Interviewer: How does this 74-residue minibinder sit on its target, the transcriptional repressor NrdR from Xylella fastidiosa?

Target: MYCLFCQHTDTRVIDSRVSEDGATIRRRRECEACGERFSTLETIELKLPVIIKKDGGREAFDGRKLRTSFDRALQKRPVAEERIEMAMRAVIHRLRMAGEREVPSIVVGECVMAELRKLDHVGYVRFASVYRSFQDVADFREEIEKLESELLVSREQLPLLEAAMESMGHPSIDQGGKHGA

Starting design: DDLFRVLLDDDDYLVFRFTLSGESYYMVKSRSVIKDPDGDFDDFDFLEPGVLVIPVSDFDFTDPEDIIDYFKSQ

Predicted structure:
Amino acid sequence: MYCLFCQHTDTRVIDSRVSEDGATIRRRRECEACGERFSTLETIELKLPVIIKKDGGREAFDGRKLRTSFDRALQKRPVAEERIEMAMRAVIHRLRMAGEREVPSIVVGECVMAELRKLDHVGYVRFASVYRSFQDVADFREEIEKLESELLVSREQLPLLEAAMESMGHPSIDQGGKHGA
Amino acid sequence: DDLFRVLLDDDDYLVFRFTLSGESYYMVKSRSVIKDPDGDFDDFDFLEPGVLVIPVSDFDFTDPEDIIDYFKSQ
């Protein structure tokens, strides 16, 4: 790593700290020529799949395009920045875990819809309406009723948890099996 | 039903009201927008072509034409 101040090509690491999430290493460096000190960040390089377009073309995965889709689907929605960032990482992780060097673009869209469904159901309906080319009232009705049906199932599980918490007299720590819904 | 109500369905627009998790929304879809259902999903720019979702609580619309006028102003 060269020195940014005097352009000497040789700097030494004098300290290294790993971030709390383990994904970043901050290194403190000192120039052996001028003595100036600076910090560098080392991050994990993710190997992303090539995207197979519908016309058969191939493009590198572009995280900026992915972010744009979330931003547009979630416009004016009360979703925290860090939740969006976690959803983007989940999409990238799922694409990598598919184990393919090349992934069809439709699979990327499916991953985005799955994450939007967790983030915000309104954003999900917006994205799904375009992604699946909803034309008719029936398409929208079916998707909205499906989402509401799933919320009702979750509501049935919540009373069981609340009853358990009331029997203990304070907020309880969950056991995995009780939240396995 | 109370979860879903069509307000307007013509050749140019679909406007409906729906409820999710106790909140109500209007949706406007322009029918003059892209007819290619095979759009490329890694570009993620396809939401611009004429879908809008608006919270009922944030907007005081009296009929579907007012909702469409608001959509066109965006």
């Amino acid at each position: 790593m060269y020195c940014l101040f005097c352009q000497h090509t040789d700097t030494r690491v004098i300290d290294s700290r790993v971030s709390e999430d383990g994904a970043t290493i901050r290194r403190r460096r000192e120039c052996e020529a001028c003595g100036e000190r600076f910090s560098t960040l080392e991050t994990i390089e993710l190997k992303l799949p090539v995207i197979i377009k519908k016309d058969g073309g191939r493009e590198a995965f572009d995280g900026r395009k992915l972010r744009t889709s979330f931003d547009r689907a979630l416009q004016k929605r009360p979703v925290a920045e860090e939740r969006i960032e976690m959803a983007m990482r989940a999409v990238i992780h799922r694409l990598r875990m598919a184990g393919e060097r090349e992934v069809p673009s439709i699979v990327v869209g499916e991953c985005v819809m799955a994450e939007l469904r967790k983030l915000d159901h309104v954003g999900y309906v917006r994205f799904a309406s375009v992604y699946r080319s909803f034309q008719d009232v029936a398409d929208f009705r079916e998707e909205i009723e499906k989402l509401e049906s799933e919320l009702l199932v979750s509501r049935e599980q919540l009373p069981l948890l609340e009853a358990a918490m009331e029997s203990m007299g304070h907020p309880s720590i969950d056991q995995g099996g009780k939240h396995g819904a | 039903d109370d979860l879903f109500r069509v307000l307007l369905d013509d050749d140019d627009y679909l406007v409906f009201r729906f409820t999710l998790s106790g909140e109500s929304y209007y949706m406007v879809k322009s029918r003059s927008v892209i007819k290619d259902p095979d759009g490329d999903f890694d570009d993620f720019d396809f939401l611009e072509p004429g879908v809008l979702v608006i919270p009922v609580s944030d907007f005081d619309f009296t009929d579907p034409e007012d909702i469409i006028d608001y959509f066109k102003s965006q």

Designer: Its strands lay hydrophobic side chains across the target's helical Val137, Phe140 and Ile144, while an acidic loop bearing phenylalanines reaches target Lys53, Lys65 and Tyr131. All structures and outcomes here are model predictions, untested by experiment.

Interviewer: What comes of Asp9→Ile + Phe18→Leu + Met27→Val, all in the binder's strands?

Designer: Predicted affinity falls. Ile9 gains packing against target Val137, and Leu18 still meets target Ile144. However, Met27 rests against target Val125 and Phe140, whereas the shorter valine only grazes Phe140. Lost reach may be the cost, though no replacement is isolated. The starting design remains the current lead.

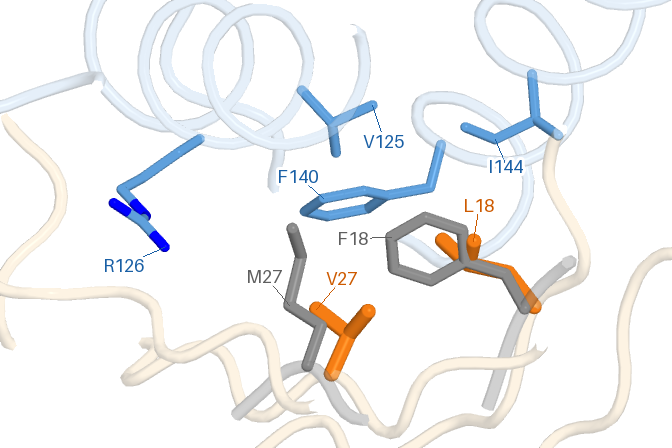
Met27→Val and Phe18→Leu, with old side chains gray, new ones orange, and target Val125, Phe140 and Ile144 blue. Dashes in these pictures mark polar contacts in a single prediction; the text goes by what most predictions agree on, which may be fewer bonds.

Interviewer: And Lys29→Met + Gly39→Ile + Val53→Ile?

Designer: The modelled interface improves slightly, and all three carry forward. Strand position 29 still meets target Phe140, and strand position 53 still meets target Val122 and Arg126. Loop residue Ile39 finds no lasting partner, while binder Leu47 gains target Arg126. Better hydrophobic coverage is plausible, but the contacts explain little.

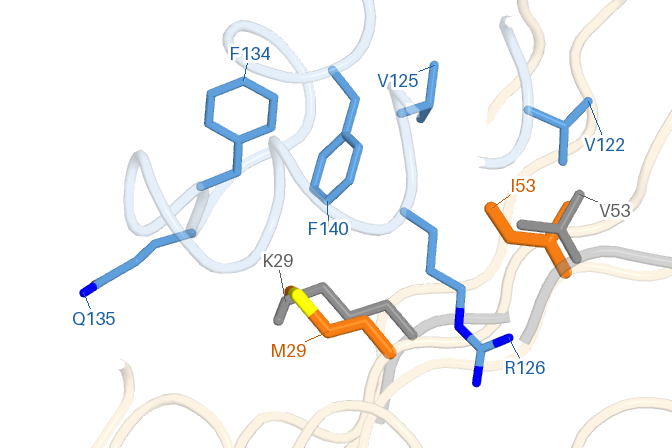
Val53→Ile and Lys29→Met with target Val122, Arg126 and Phe140.

Interviewer: How does Tyr25→Phe + Leu47→Trp + Ile53→Asp fare?

Designer: It is disfavored by the calculation and dropped. The pose shifts. Lacking a hydroxyl, strand residue Phe25 loses the hydrogen bond to target Arg77. Loop residue Trp47 meets target Phe140, abandoning leucine's patch of Arg72, Ala73, Arg126 and Val130. Asp53 forms a salt bridge with target Arg77 but lies near target Asp120, which may repel it.

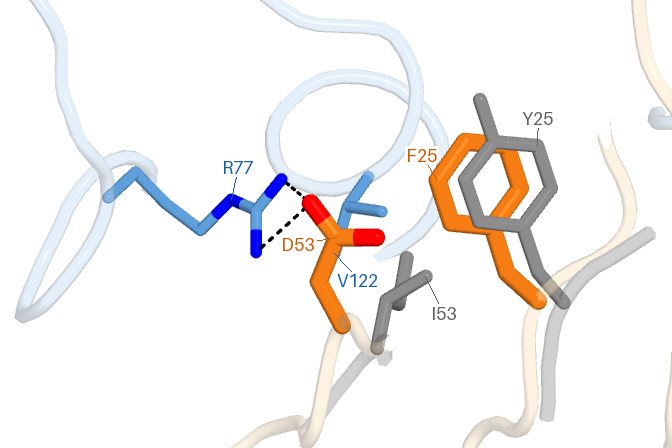
Ile53→Asp and Tyr25→Phe with target Arg77 and Val122, the old binder overlaid on the new pose.

Interviewer: What about Asp40→Glu alone, in the acidic loop?

Designer: Predicted affinity rises, so Glu40 joins the current lead. Aspartate lies against target Lys53. Glutamate keeps that contact, adds target Lys54, and hydrogen bonds to the target's Lys54 backbone and Ser105. Since the charge is unchanged, the reach of one extra methylene probably explains the gain.

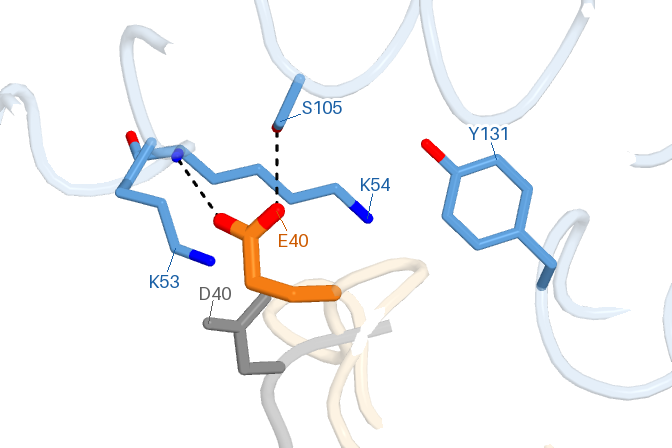
Asp40→Glu with target Lys53, Lys54 and Ser105, the old binder overlaid on the new pose.

Interviewer: What does Leu20→Tyr + Ile34→Asp + Phe44→Tyr do?

Designer: Predicted affinity is about level, and the current lead stays. In a shifted pose, strand residue Tyr20 adds a hydrogen bond to target His121, and loop residue Tyr44 moves from target Arg72 toward Phe61, Lys65 and Val108. Helix residue Asp34 bonds to target Gln135 but gives up isoleucine's packing there. Gains and losses may cancel.

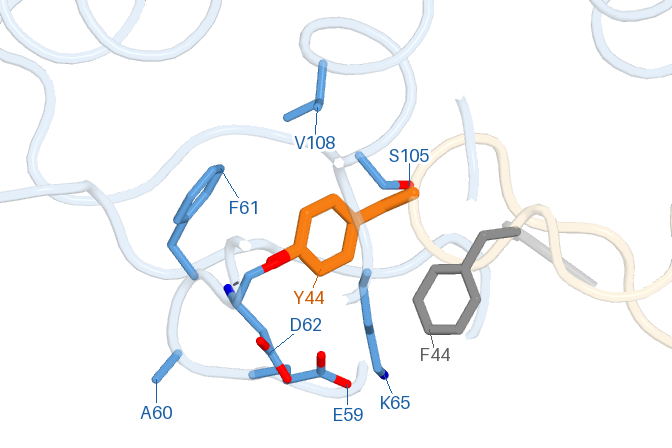
Phe44→Tyr with target Phe61, Lys65 and Val108, the old binder overlaid on the new pose.

Interviewer: And the round with Lys35→Asp + Asp42→Gln + Val51→Lys?

Designer: The modelled interface deteriorates, so none is kept. Helix position 35 stays peripheral. Gln42 escapes the like charge of target Glu59 but forfeits the salt bridge to target Lys53, and loop position 51 leaves target Arg126 for Ser129 and Val130. Binder Ile39 and Glu40 also lose hydrogen bonds to target Lys54, suggesting a loosened loop.

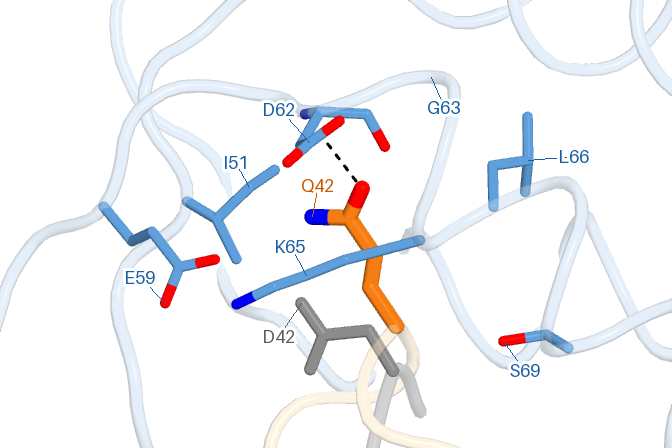
Asp42→Gln with target Glu59, Asp62 and Lys65.

Interviewer: What follows from Phe41→Ser + Asp42→Ala + Phe46→Tyr in the acidic loop?

Designer: The calculation shows no real preference, leaving the current lead in place. The pose shifts, and position 41 trades packing against target Ser105, Val108 and Tyr131 for Ile106 and a hydrogen bond to Lys54. Ala42 loses the salt bridge, and Tyr46 leaves target Phe127 and Val130. The contacts don't explain why this costs so little.

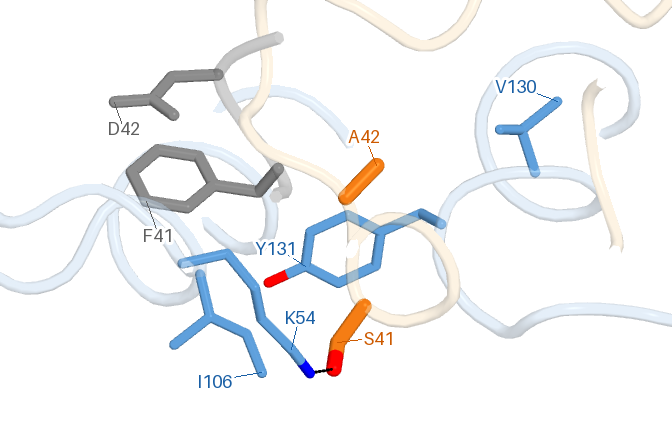
Phe41→Ser and Asp42→Ala with target Lys54, Ile106 and Tyr131, the old binder overlaid on the new pose.

Interviewer: How about Ser21→Gly + Phe41→Trp + Glu48→Asp, all in loops?

Designer: Predicted affinity increases slightly, making this the current lead. The larger ring of Trp41 keeps phenylalanine's partners and adds target Lys65, Leu66 and Gly109. Asp48 retains a salt bridge to target Arg72 and adds one to Arg126. Either could contribute. Gly21 preserves a backbone hydrogen bond to target Glu148, which needs no side chain.

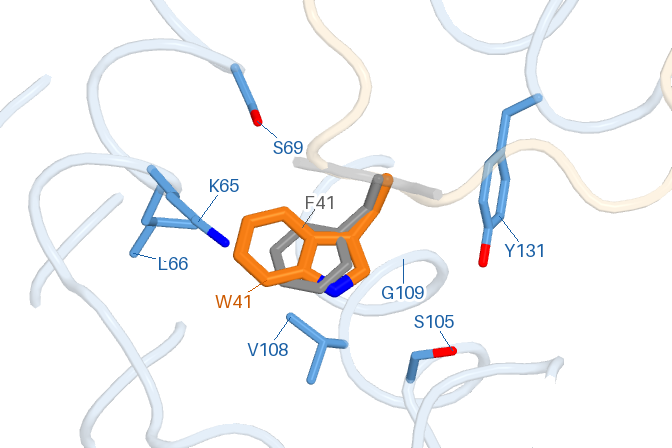
Phe41→Trp with target Lys65, Leu66, Val108, Gly109 and Tyr131.

Interviewer: What happens with Ile39→Tyr alone?

Designer: Predicted affinity decreases, so isoleucine stays. In the current lead, Ile39 touches target Val130 and hydrogen bonds through its backbone to target Lys54. Tyrosine merely brushes Lys54, and binder Trp41 loses its bond to target Ser69. The bulky ring seems to unsettle the neighboring loop.

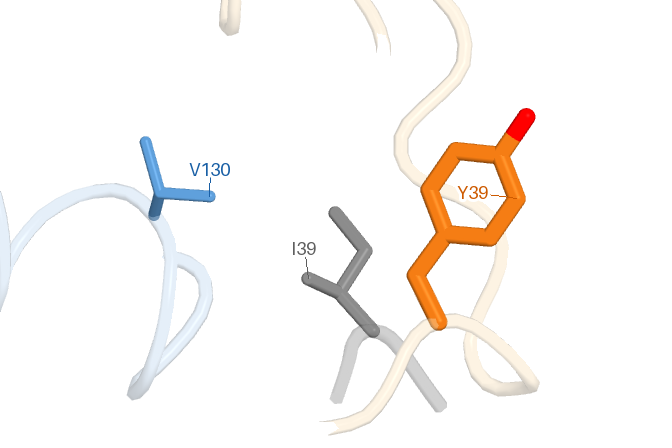
Ile39→Tyr with target Val130.

Interviewer: And Arg31→Ile + Glu40→Ser + Phe44→Trp?

Designer: The calculation disfavors this set, and it is discarded. Helix residue Ile31 cannot make arginine's hydrogen bond to the target's Gln135 backbone, and Ser40 holds none of glutamate's contacts. As the pose shifts, position 44 leaves target Arg72 for a patch including Lys65 and Leu66, both of which binder Trp41 loses. The two tryptophans may compete for one site.

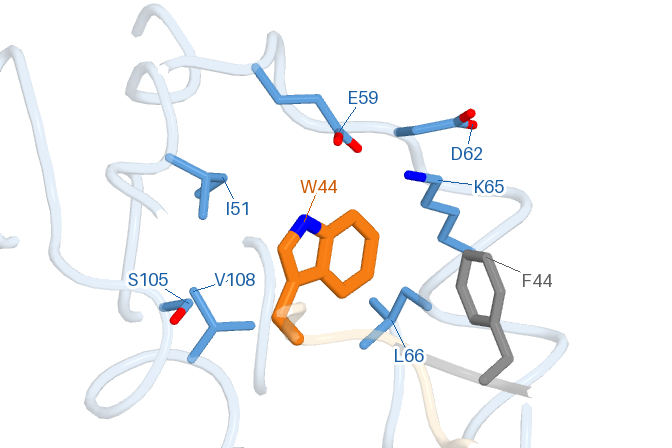
Phe44→Trp with target Lys65, Leu66 and Val108, the old binder overlaid on the new pose.

Interviewer: Where does Phe18→Ile + Trp41→Leu + Phe44→Tyr land?

Designer: Predicted affinity falls, and the current lead stands. Ile18 still meets target Ile144, but Leu41 retains only target Tyr131 from tryptophan's broad footprint. Tyr44 takes over part of that site in a shifted pose, while binder Leu20 loses target His121, Leu147 and Glu148. Filling the site from position 44 apparently fails to compensate.

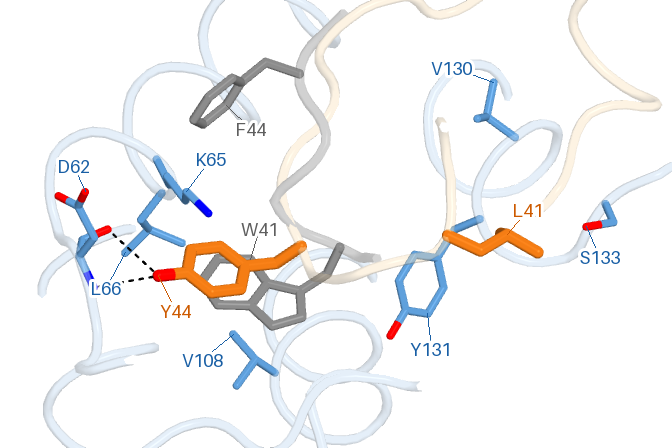
Phe44→Tyr and Trp41→Leu with target Leu66, Val108 and Tyr131, the old binder overlaid on the new pose.

Interviewer: What about the loop replacements Asp36→Asn + Phe44→Ser + Asp48→Asn?

Designer: The modelled interface improves, and all three are kept. Position 36 still only skims target Ser133. Ser44 exchanges packing against target Arg72 for a backbone hydrogen bond to it, while Asn48 surrenders its salt bridges. Binder Pro37 and Trp41 gain hydrogen bonds to target Lys54 and Ser105, respectively. The loop may settle better, but no single replacement can take the credit.

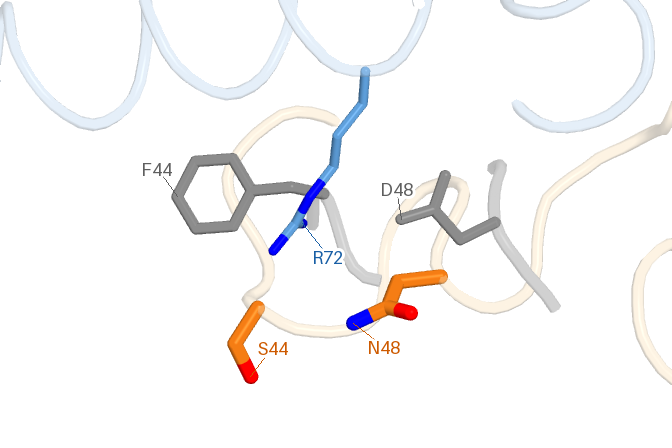
Phe44→Ser and Asp48→Asn with target Arg72, the old binder overlaid on the new pose.

Interviewer: How does Met27→Leu + Ile34→Leu + Asn48→Asp compare?

Designer: Predicted affinity hardly moves, and none is adopted. Leu27 keeps target Phe140 but loses Val125, while Leu34 and Asp48 shed already faint contacts. Binder Leu14 and Phe16 gain packing, perhaps offsetting this. Restoring the charge at 48 does not restore its salt bridges here.

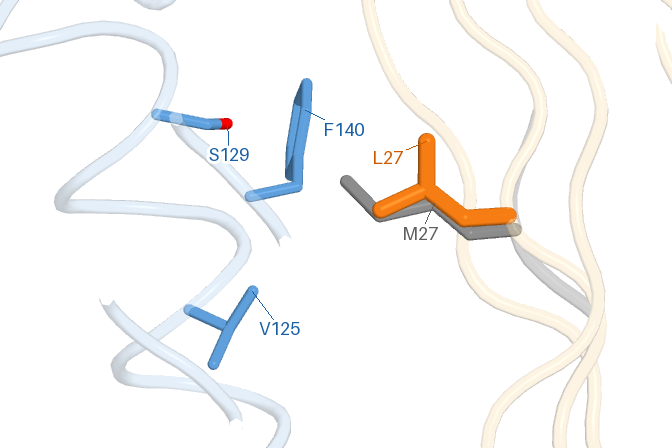
Met27→Leu with target Val125, Ser129 and Phe140.

Interviewer: And Glu40→Asp + Asn48→Lys + Ile53→Val?

Designer: This round is slightly disfavored by the calculation and set aside. Asp40 forms a salt bridge with target Lys53 but loses the bond to the Lys54 backbone. Lys48 brings positive charge beside target Arg72, and Val53 loses target Val125 and a backbone bond to Arg126. Any of these could contribute.

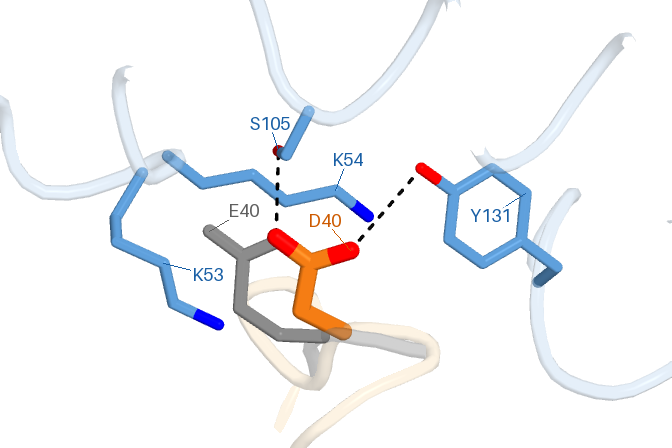
Glu40→Asp with target Lys53, Lys54, Ser105 and Tyr131.

Interviewer: Which design comes out best overall?

Designer: The one carrying Ser21→Gly + Lys29→Met + Asp36→Asn + Gly39→Ile + Asp40→Glu + Phe41→Trp + Phe44→Ser + Glu48→Asn + Val53→Ile. The calculation favors it over the start by a wide margin, with moderate confidence in its modelled interface.

Final design: DDLFRVLLDDDDYLVFRFTLGGESYYMVMSRSVIKNPDIEWDDSDFLNPGVLIIPVSDFDFTDPEDIIDYFKSQ

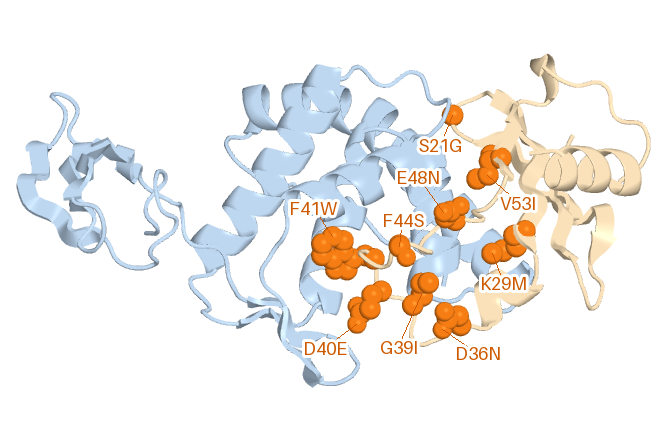
The final complex, target pale blue and binder pale orange, with side chains that differ from the start as orange spheres.

Interviewer: So what does this target want from a binder?

Designer: The predictions favor a hydrophobic strand face, with binder Phe4, Phe16, Phe18, Met27 and Met29 covering target Val137, Phe140 and Ile144. Binder Phe46, Leu47 and Ile53 extend that coverage along the target helix from Val122 to Tyr131.

In the loop, they favor glutamate over aspartate at 40, reaching target Lys54 and Ser105, and isoleucine over tyrosine at 39. Only those two preferences are isolated. Grouped replacements suggest tryptophan at 41, against target Leu66, Val108 and Tyr131, paired with a small residue at 44. Position 48 appears not to need a salt bridge.

More tentatively, the predictions argue against a competing large ring at 44, valine at 27, and charges that face like charges, such as binder Asp53 near target Asp120 or binder Lys48 near target Arg72.